The target is the bacterial ribosomal silencing factor RsfS: MTLDELTHLAAEAIDDLKGRDLRQLEVADLTSVTDRMLLVTGTSNRHVKSIANAVIMASKQSGRRPLGIEGLDQAEWVLVDLGDVVVHVMTAQSRAFYQLEKLWSAPGEGDISEPEAGSEDLGAGS

The starting antibody Fv, numbered sequentially along each chain (H: for heavy, L: for light, no prefix for the target), is: VH: QVQLQQSGPELEKPGASVKISCKASGYIGTLNFINWVKQSHGKSLEWIGLISLYKGGPSYNQKFRGKATLTVDKSSSTAYMDLLSLTSEDSAVYFCARSGFIPSTIDYWGSGTPVTVSS VL: DIELTQSPAIMSASPGEKVTMTCSASSSINYVHWYQQKSGTSPKRWIYDTSKLESGVPGRFSGSGSGNSYSLTISSVEAEDDATYYCQQSIFFLLTFGSGTKVEIK

This is the structural model for those sequences.
């Protein structure tokens, strides 16, 4: 499954549950943690949990179990690790506080240090 | 309860290499990372990098690229840091420490491994 | 890179005094974390997300701030608060620590 196919699968599940303000962020050049993040808002803790469960079920039905799930019980900020994509399902309050989009917003804003992320596999060659 | 057990003190000569271990016990999820932090003379803390115990894929502070190499052994839940071409500037206490995915805050620290590079 | 400057580097206080230390960022950030380190031990997370106390941290501790300026306050210091306190931020998955404030209790 390609990165774009995996993203589409998660985005469809989010849309089916009427997730709000879906944002897709490319992070492969900033960190080795994952390639892409999806951010979405639920209108309540119950709605956050429902969106997260829909993403989990869609992944399982495609033959790809999530690698990890965090925060599902509290449902203030749920992380669903699909490997190349990590889905963040958040309440509006949590999303406003953490401002994850600011952490890797567009280059050239002038008030952010140069990112040194996007690690290369140079360790073996040095 | 999470515990990070680090290997014992190291005494090495200039030009040598050293490998420090950090064994994790308790719950460590796929969205958790082992960080390495250098503390010189009980003063400044410098972040070296992080690695996932389950996925691998280290990320480094640019300052430490070529000096430090981060690896994991998933079967033993152990992270390793190799320090290469040691100098007196590498004499410090090295901590391993767990962080969550985001925000990257360190919620648990290992006991630290002192490294002394002889004069 | 974002630099975190802590002030003061060292301070002395008597039991019962109010203590405030600052962490200044070279660019605007959203939150900081604070760690307490006693001599010869590992750091411990103390305050996270600017103002949230780690479990077991006494209520005399508080954190505040936004943008470029953050503070840790101890409303009435006790002997056990003798330690060095570090602030920390992360942006783009890069972690930066402040230089530390050493609090010495008489």
């Amino acid at each position: 499954m390609t990165l774009d196919e995996l993203t589409h699968l998660a985005a469809e599940a989010i849309d089916d549950l009427k997730g709000r303000d879906l944002r897709q962020l490319e992070v492969a050049d900033l960190t080795s943690v994952t390639d892409r993040m999806l951010l979405v808002t639920g209108t309540s803790n119950r709605h956050v949990k429902s969106i997260a469960n829909a993403v989990i079920m869609a992944s399982k039905q495609s033959g790809r179990r999530p690698l990890g799930i965090e925060g599902l019980d509290q449902a203030e900020w749920v992380l669903v690790d699909l490997g190349d994509v990590v889905v963040h399902v958040m309440t509006a309050q949590s999303r406003a506080f953490y401002q994850l989009e600011k952490l890797w917003s567009a280059p050239g804003e002038g008030d952010i240090s140069e990112p040194e992320a996007g690690s290369e596999d140079l360790g073996a060659g040095s | 309860q999470v515990q990070l057990q680090q290997s014992g003190p190291e005494l090495e000569k200039p030009g040598a290499s050293v490998k420090i271990s950090c064994k994790a016990s308790g719950y460590i999820g796929t969205l958790n990372f082992i960080n390495w932090v250098k503390q010189s003379h009980g003063k400044s803390l410098e972040w070296i990098g992080l690695i996932s115990l389950y996925k691998g894929g280290p990320s480094y502070n640019q300052k430490f690229r070529g000096k430090a190499t981060l690896t994991v052994d998933k079967s033993s839940s152990t992270a390793y840091m190799d320090l290469l071409s040691l100098t007196s500037e590498d004499s410090a206490v090295y901590f391993c420490a767990r962080s969550g995915f985001i925000p990257s805050t360190i919620d648990y620290w290992g006991s630290g491994t002192p490294v002394t590079v002889s004069s | 890179d974002i630099e975190l400057t802590q002030s003061p580097a060292i301070m002395s206080a008597s039991p019962g005094e109010k203590v405030t230390m600052t962490c200044s960022a070279s660019s605007s950030i959203n939150y900081v974390h604070w760690y307490q380190q006693k001599s010869g031990t590992s750091p411990k997370r103390w305050i996270y997300d600017t103002s949230k106390l780690e479990s077991g941290v006494p209520g005399r501790f508080s954190g505040s701030g936004s943008g470029n300026s953050y503070s840790l306050t101890i409303s009435s210091v006790e002997a056990e608060d003798d330690a060095t306190y570090y602030c920390q931020q992360s942006i783009f998955f890069l972690l930066t620590f402040g230089s530390g404030t050493k609090v010495e209790i008489k």

All structures and outcomes here are computed, so statements about binding reflect predictions rather than measurements.

The first candidate is H:T30M + H:L31R + L:S27T + L:F92M. Originally, H:T30 hydrogen-bonds to D81, H:L31 lies against L79 and D81, L:S27 bonds to the D111 backbone, and L:F92 nestles among L30, L103 and W104. The set is predicted to weaken binding greatly. The Fv shifts, H:M30 meets L67, H:R31 forms a salt bridge with E70, and L:M92 lies along S105 to P107. Losing both original hydrogen bonds may contribute, but no change is isolated.

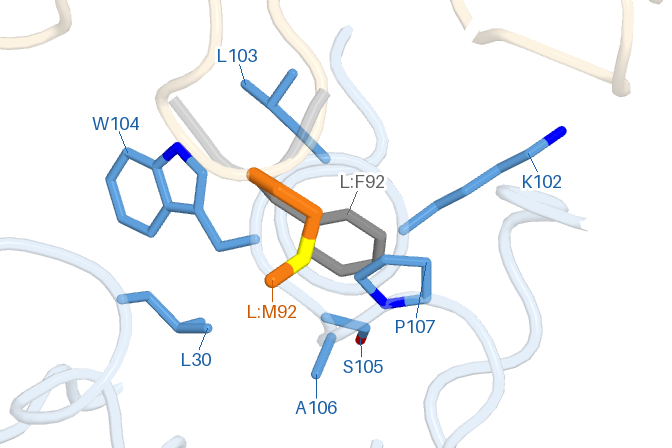
L:F92M near L30, L103 and W104, with the old side chain gray, the new one orange and target residues blue. Here and below, any dashes link polar atoms that lie close in one sampled model; the text counts only contacts that most of the models share.

L:Y31F removes the hydroxyl from a ring resting on F97 and Y98. Predicted binding stays about the same, and the change is not kept. The phenylalanine still touches Y98, suggesting that the hydroxyl adds little.

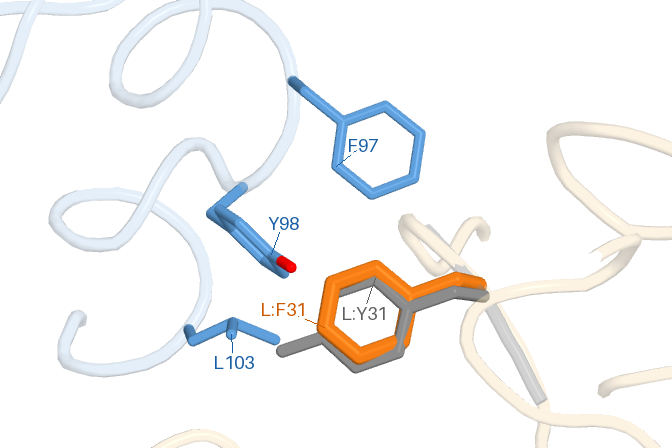
L:Y31F beside F97, Y98 and L103.

In H:Y27F + H:F33W + L:K52H + L:S90A, the old residues respectively hydrogen-bond to E70, contact V33, graze Y98 and graze L103. This candidate is predicted to weaken binding. H:W33 still meets V33, but H:F27 has no hydroxyl for E70, and the altered pose separates H:F101 and H:I102 from M37. Either loss could matter.

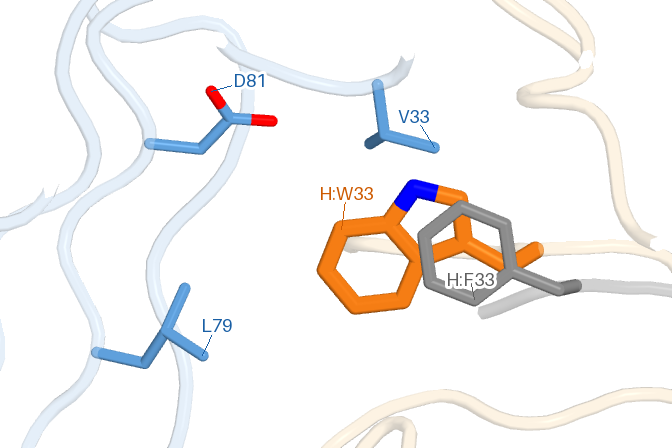
H:F33W with V33, L79 and D81.

L:D49I replaces an aspartate that sits against F97 and Y98 and hydrogen-bonds to the latter. The change is predicted to weaken binding. Isoleucine touches both helical residues but cannot make the bond, and its branched bulk may be what moves the Fv and draws L:Y31 off F97.

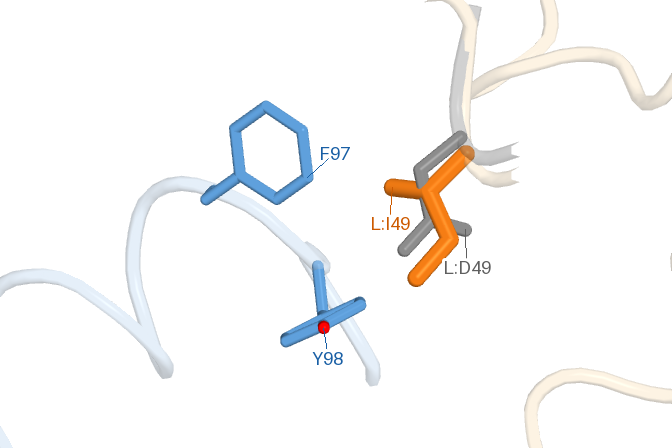
L:D49I against F97 and Y98.

Next comes H:K55Y + H:F101W + L:S90N + L:F93I. H:K55 pairs with D81 and bonds to the V33 backbone, while H:F101 covers V33 and the strand residues M37, L79, V86 and H88. L:S90 brushes L103, and L:F93 touches T31. These changes are predicted to weaken binding severely. The Fv cannot be placed reliably, so there are no new contacts to explain why.

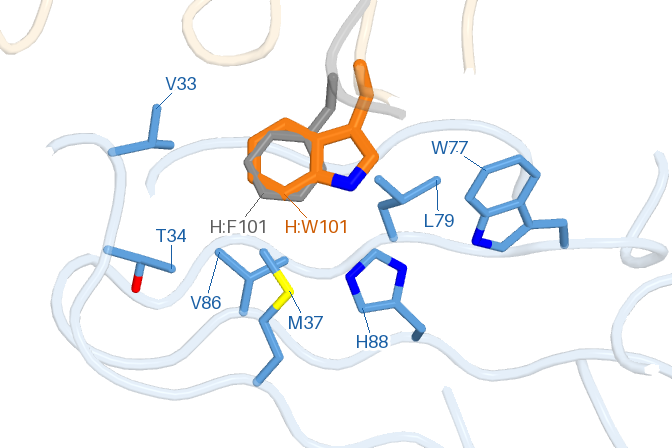
H:F101W with M37, L79, V86 and H88.

H:S59D changes a CDR-H2 serine that has no consistent target partner. It is predicted to strengthen binding and enters the parent sequence. As the pose adjusts, the aspartate hydrogen-bonds to T31 and to both the side chain and backbone of S32. A carboxylate probably suits this loop because it can accept several bonds from closely spaced donors.

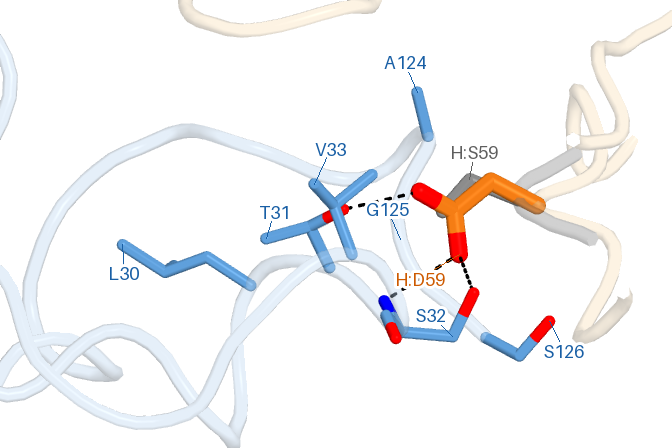
H:S59D beside T31, S32 and V33.

H:D59E + H:I102L + L:Y31G + L:L94F lengthens that aspartate and also alters H:I102, which touches M37, H88, L100 and W104, L:Y31, which holds Y98, and the unengaged L:L94. The combination is predicted to weaken binding sharply. H:E59 misses the S32 side chain, H:L102 touches just W77 and L100, and neither new light-chain residue makes steady contact. Taking the ring away from Y98 is one plausible cost.

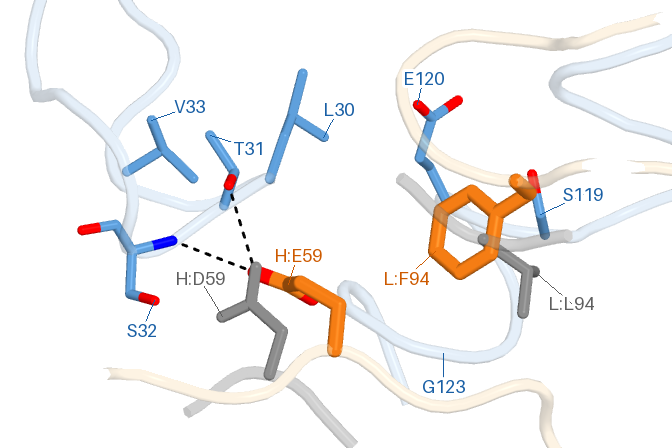
H:D59E and L:L94F with T31, S32 and V33.

H:F33W, now alone, enlarges the CDR-H1 ring that rests on V33. This is predicted to weaken binding. Tryptophan finds no additional partner, while the Fv moves and L:K52 loses a hydrogen bond to Y98. The larger ring may simply fit less comfortably.

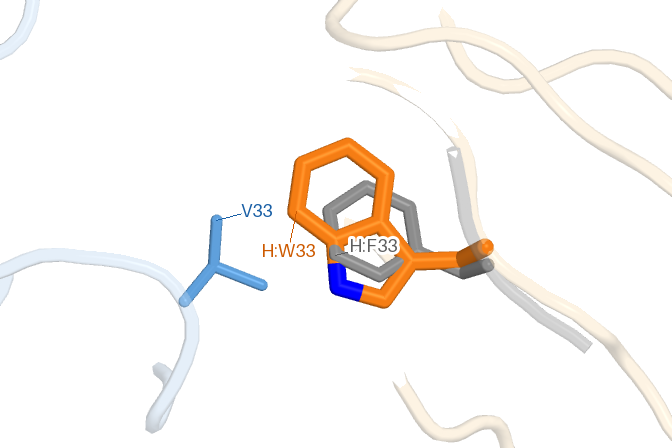
H:F33W next to V33.

H:D59L exchanges the carboxylate bonded to T31 and S32 for a similarly shaped hydrocarbon. The swap is predicted to weaken binding. Leucine touches only L122, near the target's C-terminus, supporting the idea that this position contributes through hydrogen bonds.

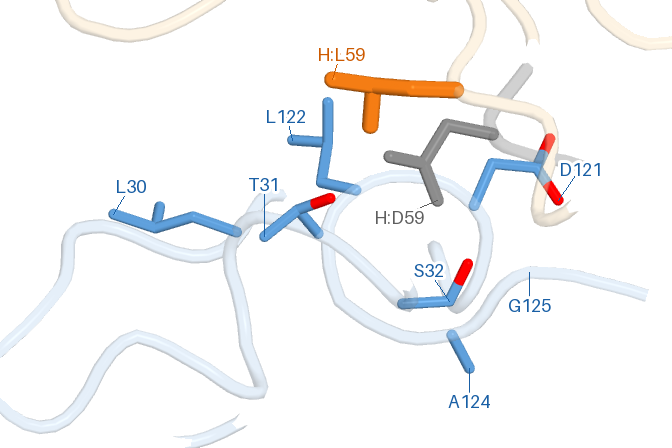
H:D59L with T31, S32 and L122.

H:L31A + H:P58D + H:F101M + H:I102F alters the leucine on E70, L79 and D81, a proline skimming S32, and the two CDR-H3 residues that share M37 and H88. Together they are predicted to weaken binding. H:F102 spreads across the strands and the H:D58 backbone bonds to S32, but H:A31 retains only E70, and H:M101 only L79 and V86. Thinner packing may be responsible, along with hydrogen bonds lost at D81 and S32.

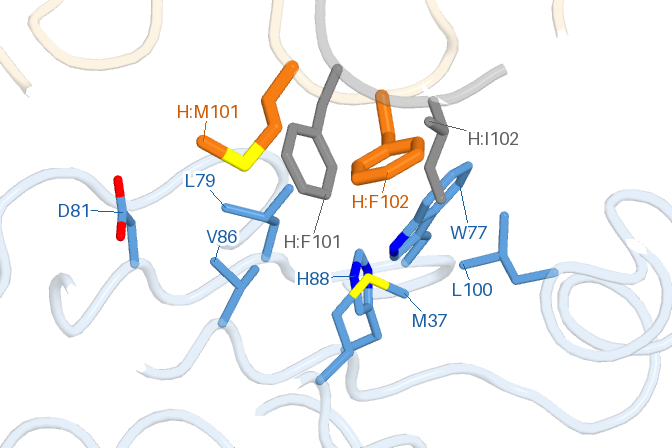
H:I102F and H:F101M among M37, W77, L79 and H88.

With H:D59S + H:F101S + L:N30Y + L:F92W, the residues replaced are the aspartate on T31 and S32, the ring over the strands, an asparagine grazing Y98, Q99 and K102, and a ring on V27, L30 and W104. The candidate is predicted to weaken binding markedly. H:S59 holds only S32, H:S101 scarcely reaches L79, and L:W92 moves to P107. The packing of L:Y30 against Q99, K102 and L103 apparently cannot compensate.

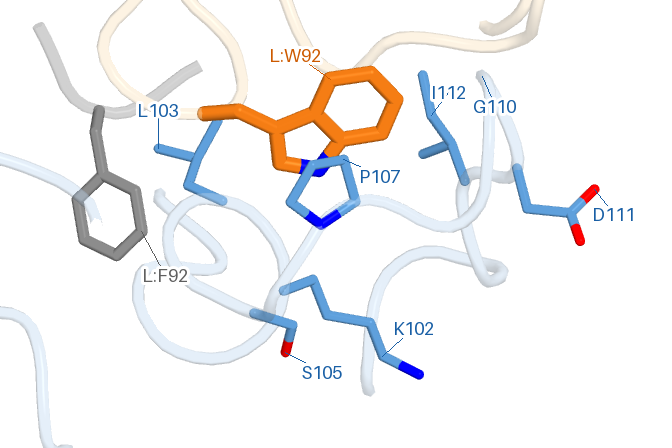
L:F92W near L103, S105 and P107, with the old binder laid onto the new pose.

H:K55R + H:P58S + L:N30H + L:D49I changes the lysine paired with D81, the light contacts of H:P58 with S32 and L:N30 with K102, and the aspartate bonded to Y98. Binding is predicted to remain much the same, so the parent sequence stands. H:R55 keeps the salt bridge and bonds to the V33 and G83 backbones, while L:H30 leans on K102. These gains may offset L:D49I, which is unfavorable alone in the starting design.

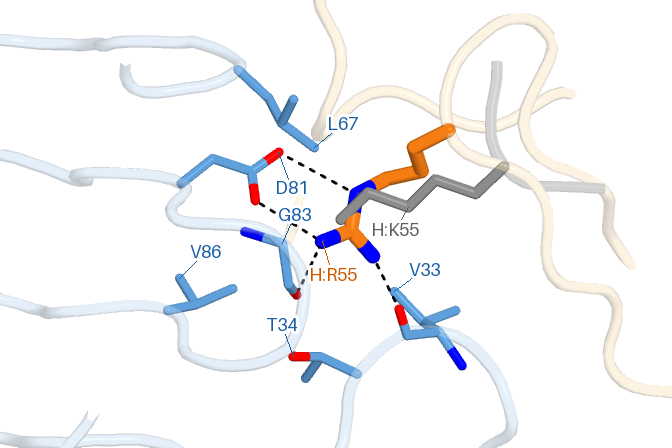
H:K55R with V33, D81 and G83.

L:L94N makes a CDR-L3 position polar where leucine has no lasting target contact. It leaves predicted binding essentially unchanged and is dropped. Asparagine finds no partner either, which likely explains the indifference.

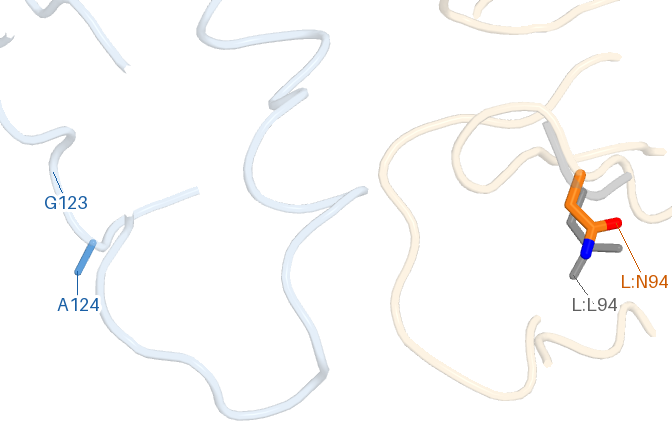
L:L94N with G123 and A124.

In H:P58L + L:D49P + L:I91L + L:F92G, the outgoing residues respectively skim S32, bond to Y98, brush L103 and contact V27, L30 and W104. The changes are predicted to weaken binding greatly. L:L91 gains packing against L103 and S105, but L:P49 lacks the Y98 bond and L:G92 hardly reaches the target. Removing that aromatic side chain, and perhaps loosening CDR-L3, could be part of the cost.

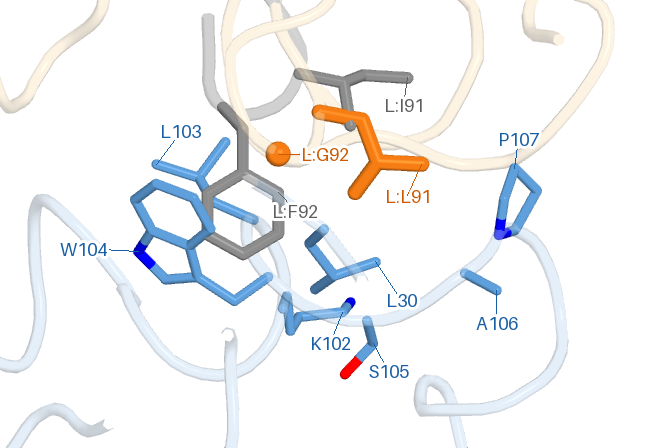
L:F92G and L:I91L near L30, L103, W104 and S105.

H:I102R puts a charge where isoleucine touches M37, H88, L100 and W104. It is predicted to strengthen binding and joins H:S59D in the parent sequence. In a shifted pose, arginine lies along W77 and L79, forms a salt bridge with E70 and bonds to the W77 backbone, while H:F101 takes over W104. Its long stem and charged tip seem to match a hydrophobic surface with an acidic edge.

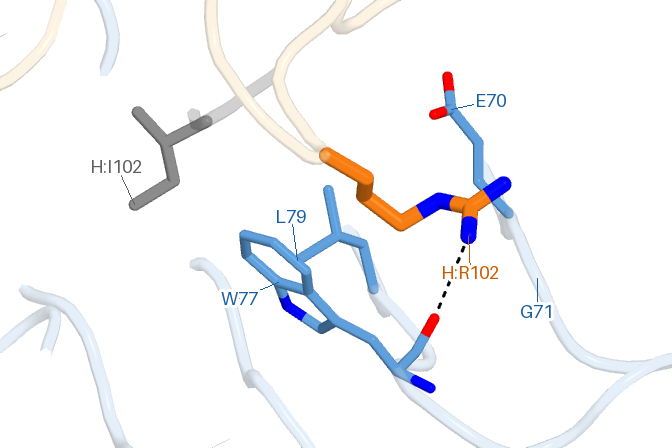
H:I102R with E70, W77 and L79, the old binder superposed on the new pose.

H:F101L + H:S104L + L:Y31F + L:D49A changes the ring on M37, L79, H88 and W104, an unengaged CDR-H3 serine, and two residues on F97 and Y98. This set is predicted to strengthen binding, and all four changes are kept. Both leucines meet W104, with H:L101 retaining L79. L:F31 contacts Y98 and L103, and L:A49 touches F97 without the old Y98 bond. L:F92 leaves W104 to lie along S105 and A106, pairing its backbone with that of L103. The new leucine packing on W104 may help, though no single change can be credited.

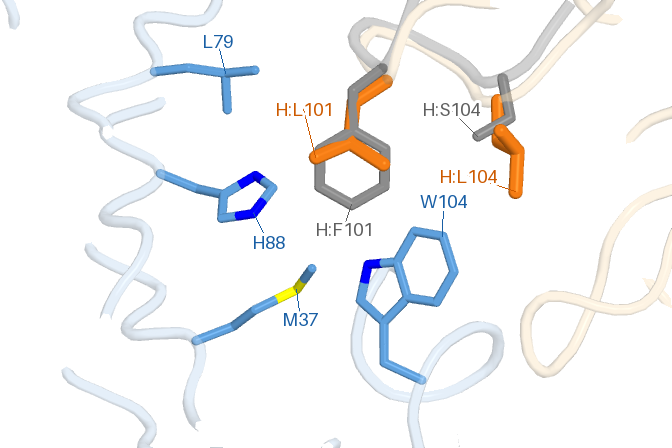
H:F101L and H:S104L with M37, L79, H88 and W104.

The best design carries H:S59D + H:F101L + H:I102R + H:S104L + L:Y31F + L:D49A, which together are predicted to strengthen binding greatly over the start, with a confidently modelled interface: VH: QVQLQQSGPELEKPGASVKISCKASGYIGTLNFINWVKQSHGKSLEWIGLISLYKGGPDYNQKFRGKATLTVDKSSSTAYMDLLSLTSEDSAVYFCARSGLRPLTIDYWGSGTPVTVSS VL: DIELTQSPAIMSASPGEKVTMTCSASSSINFVHWYQQKSGTSPKRWIYATSKLESGVPGRFSGSGSGNSYSLTISSVEAEDDATYYCQQSIFFLLTFGSGTKVEIK

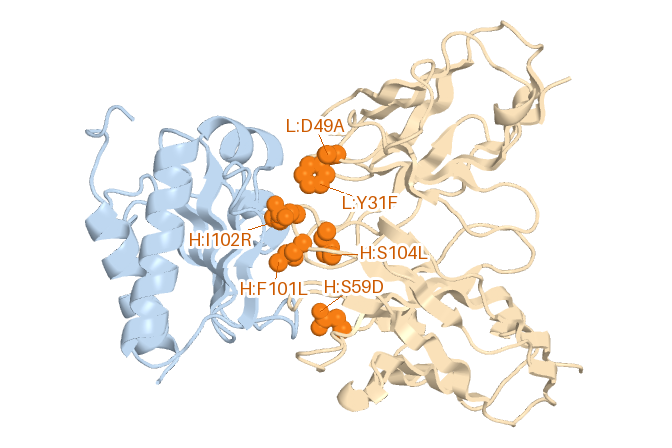
The final complex, with RsfS pale blue, the Fv pale orange and side chains that differ from the start as orange spheres.

Against RsfS, the predictions favor a hydrophobic center flanked by polar anchors. The clearest preferences, each shown by a single change, are H:D59 for the T31 and S32 loop and H:R102 for E70 and W77. H:T30 and H:K55 hold D81, and arginine appears tolerable in place of that lysine. Between the anchors, H:L31, H:L101 and H:L104 supply nonpolar packing for L79 and W104, while L:F31 covers Y98 and L103 and the small L:A49 meets F97, although this evidence comes largely from combined changes.

The predictions disfavor leucine in place of H:D59, tryptophan in place of H:F33 and, on its own, L:D49I. They also argue for keeping L:F92 and against shrinking H:L101 to serine or L:F31 to glycine, since every candidate that replaces the first or puts such small residues at the other two positions fares far worse, albeit always alongside other changes.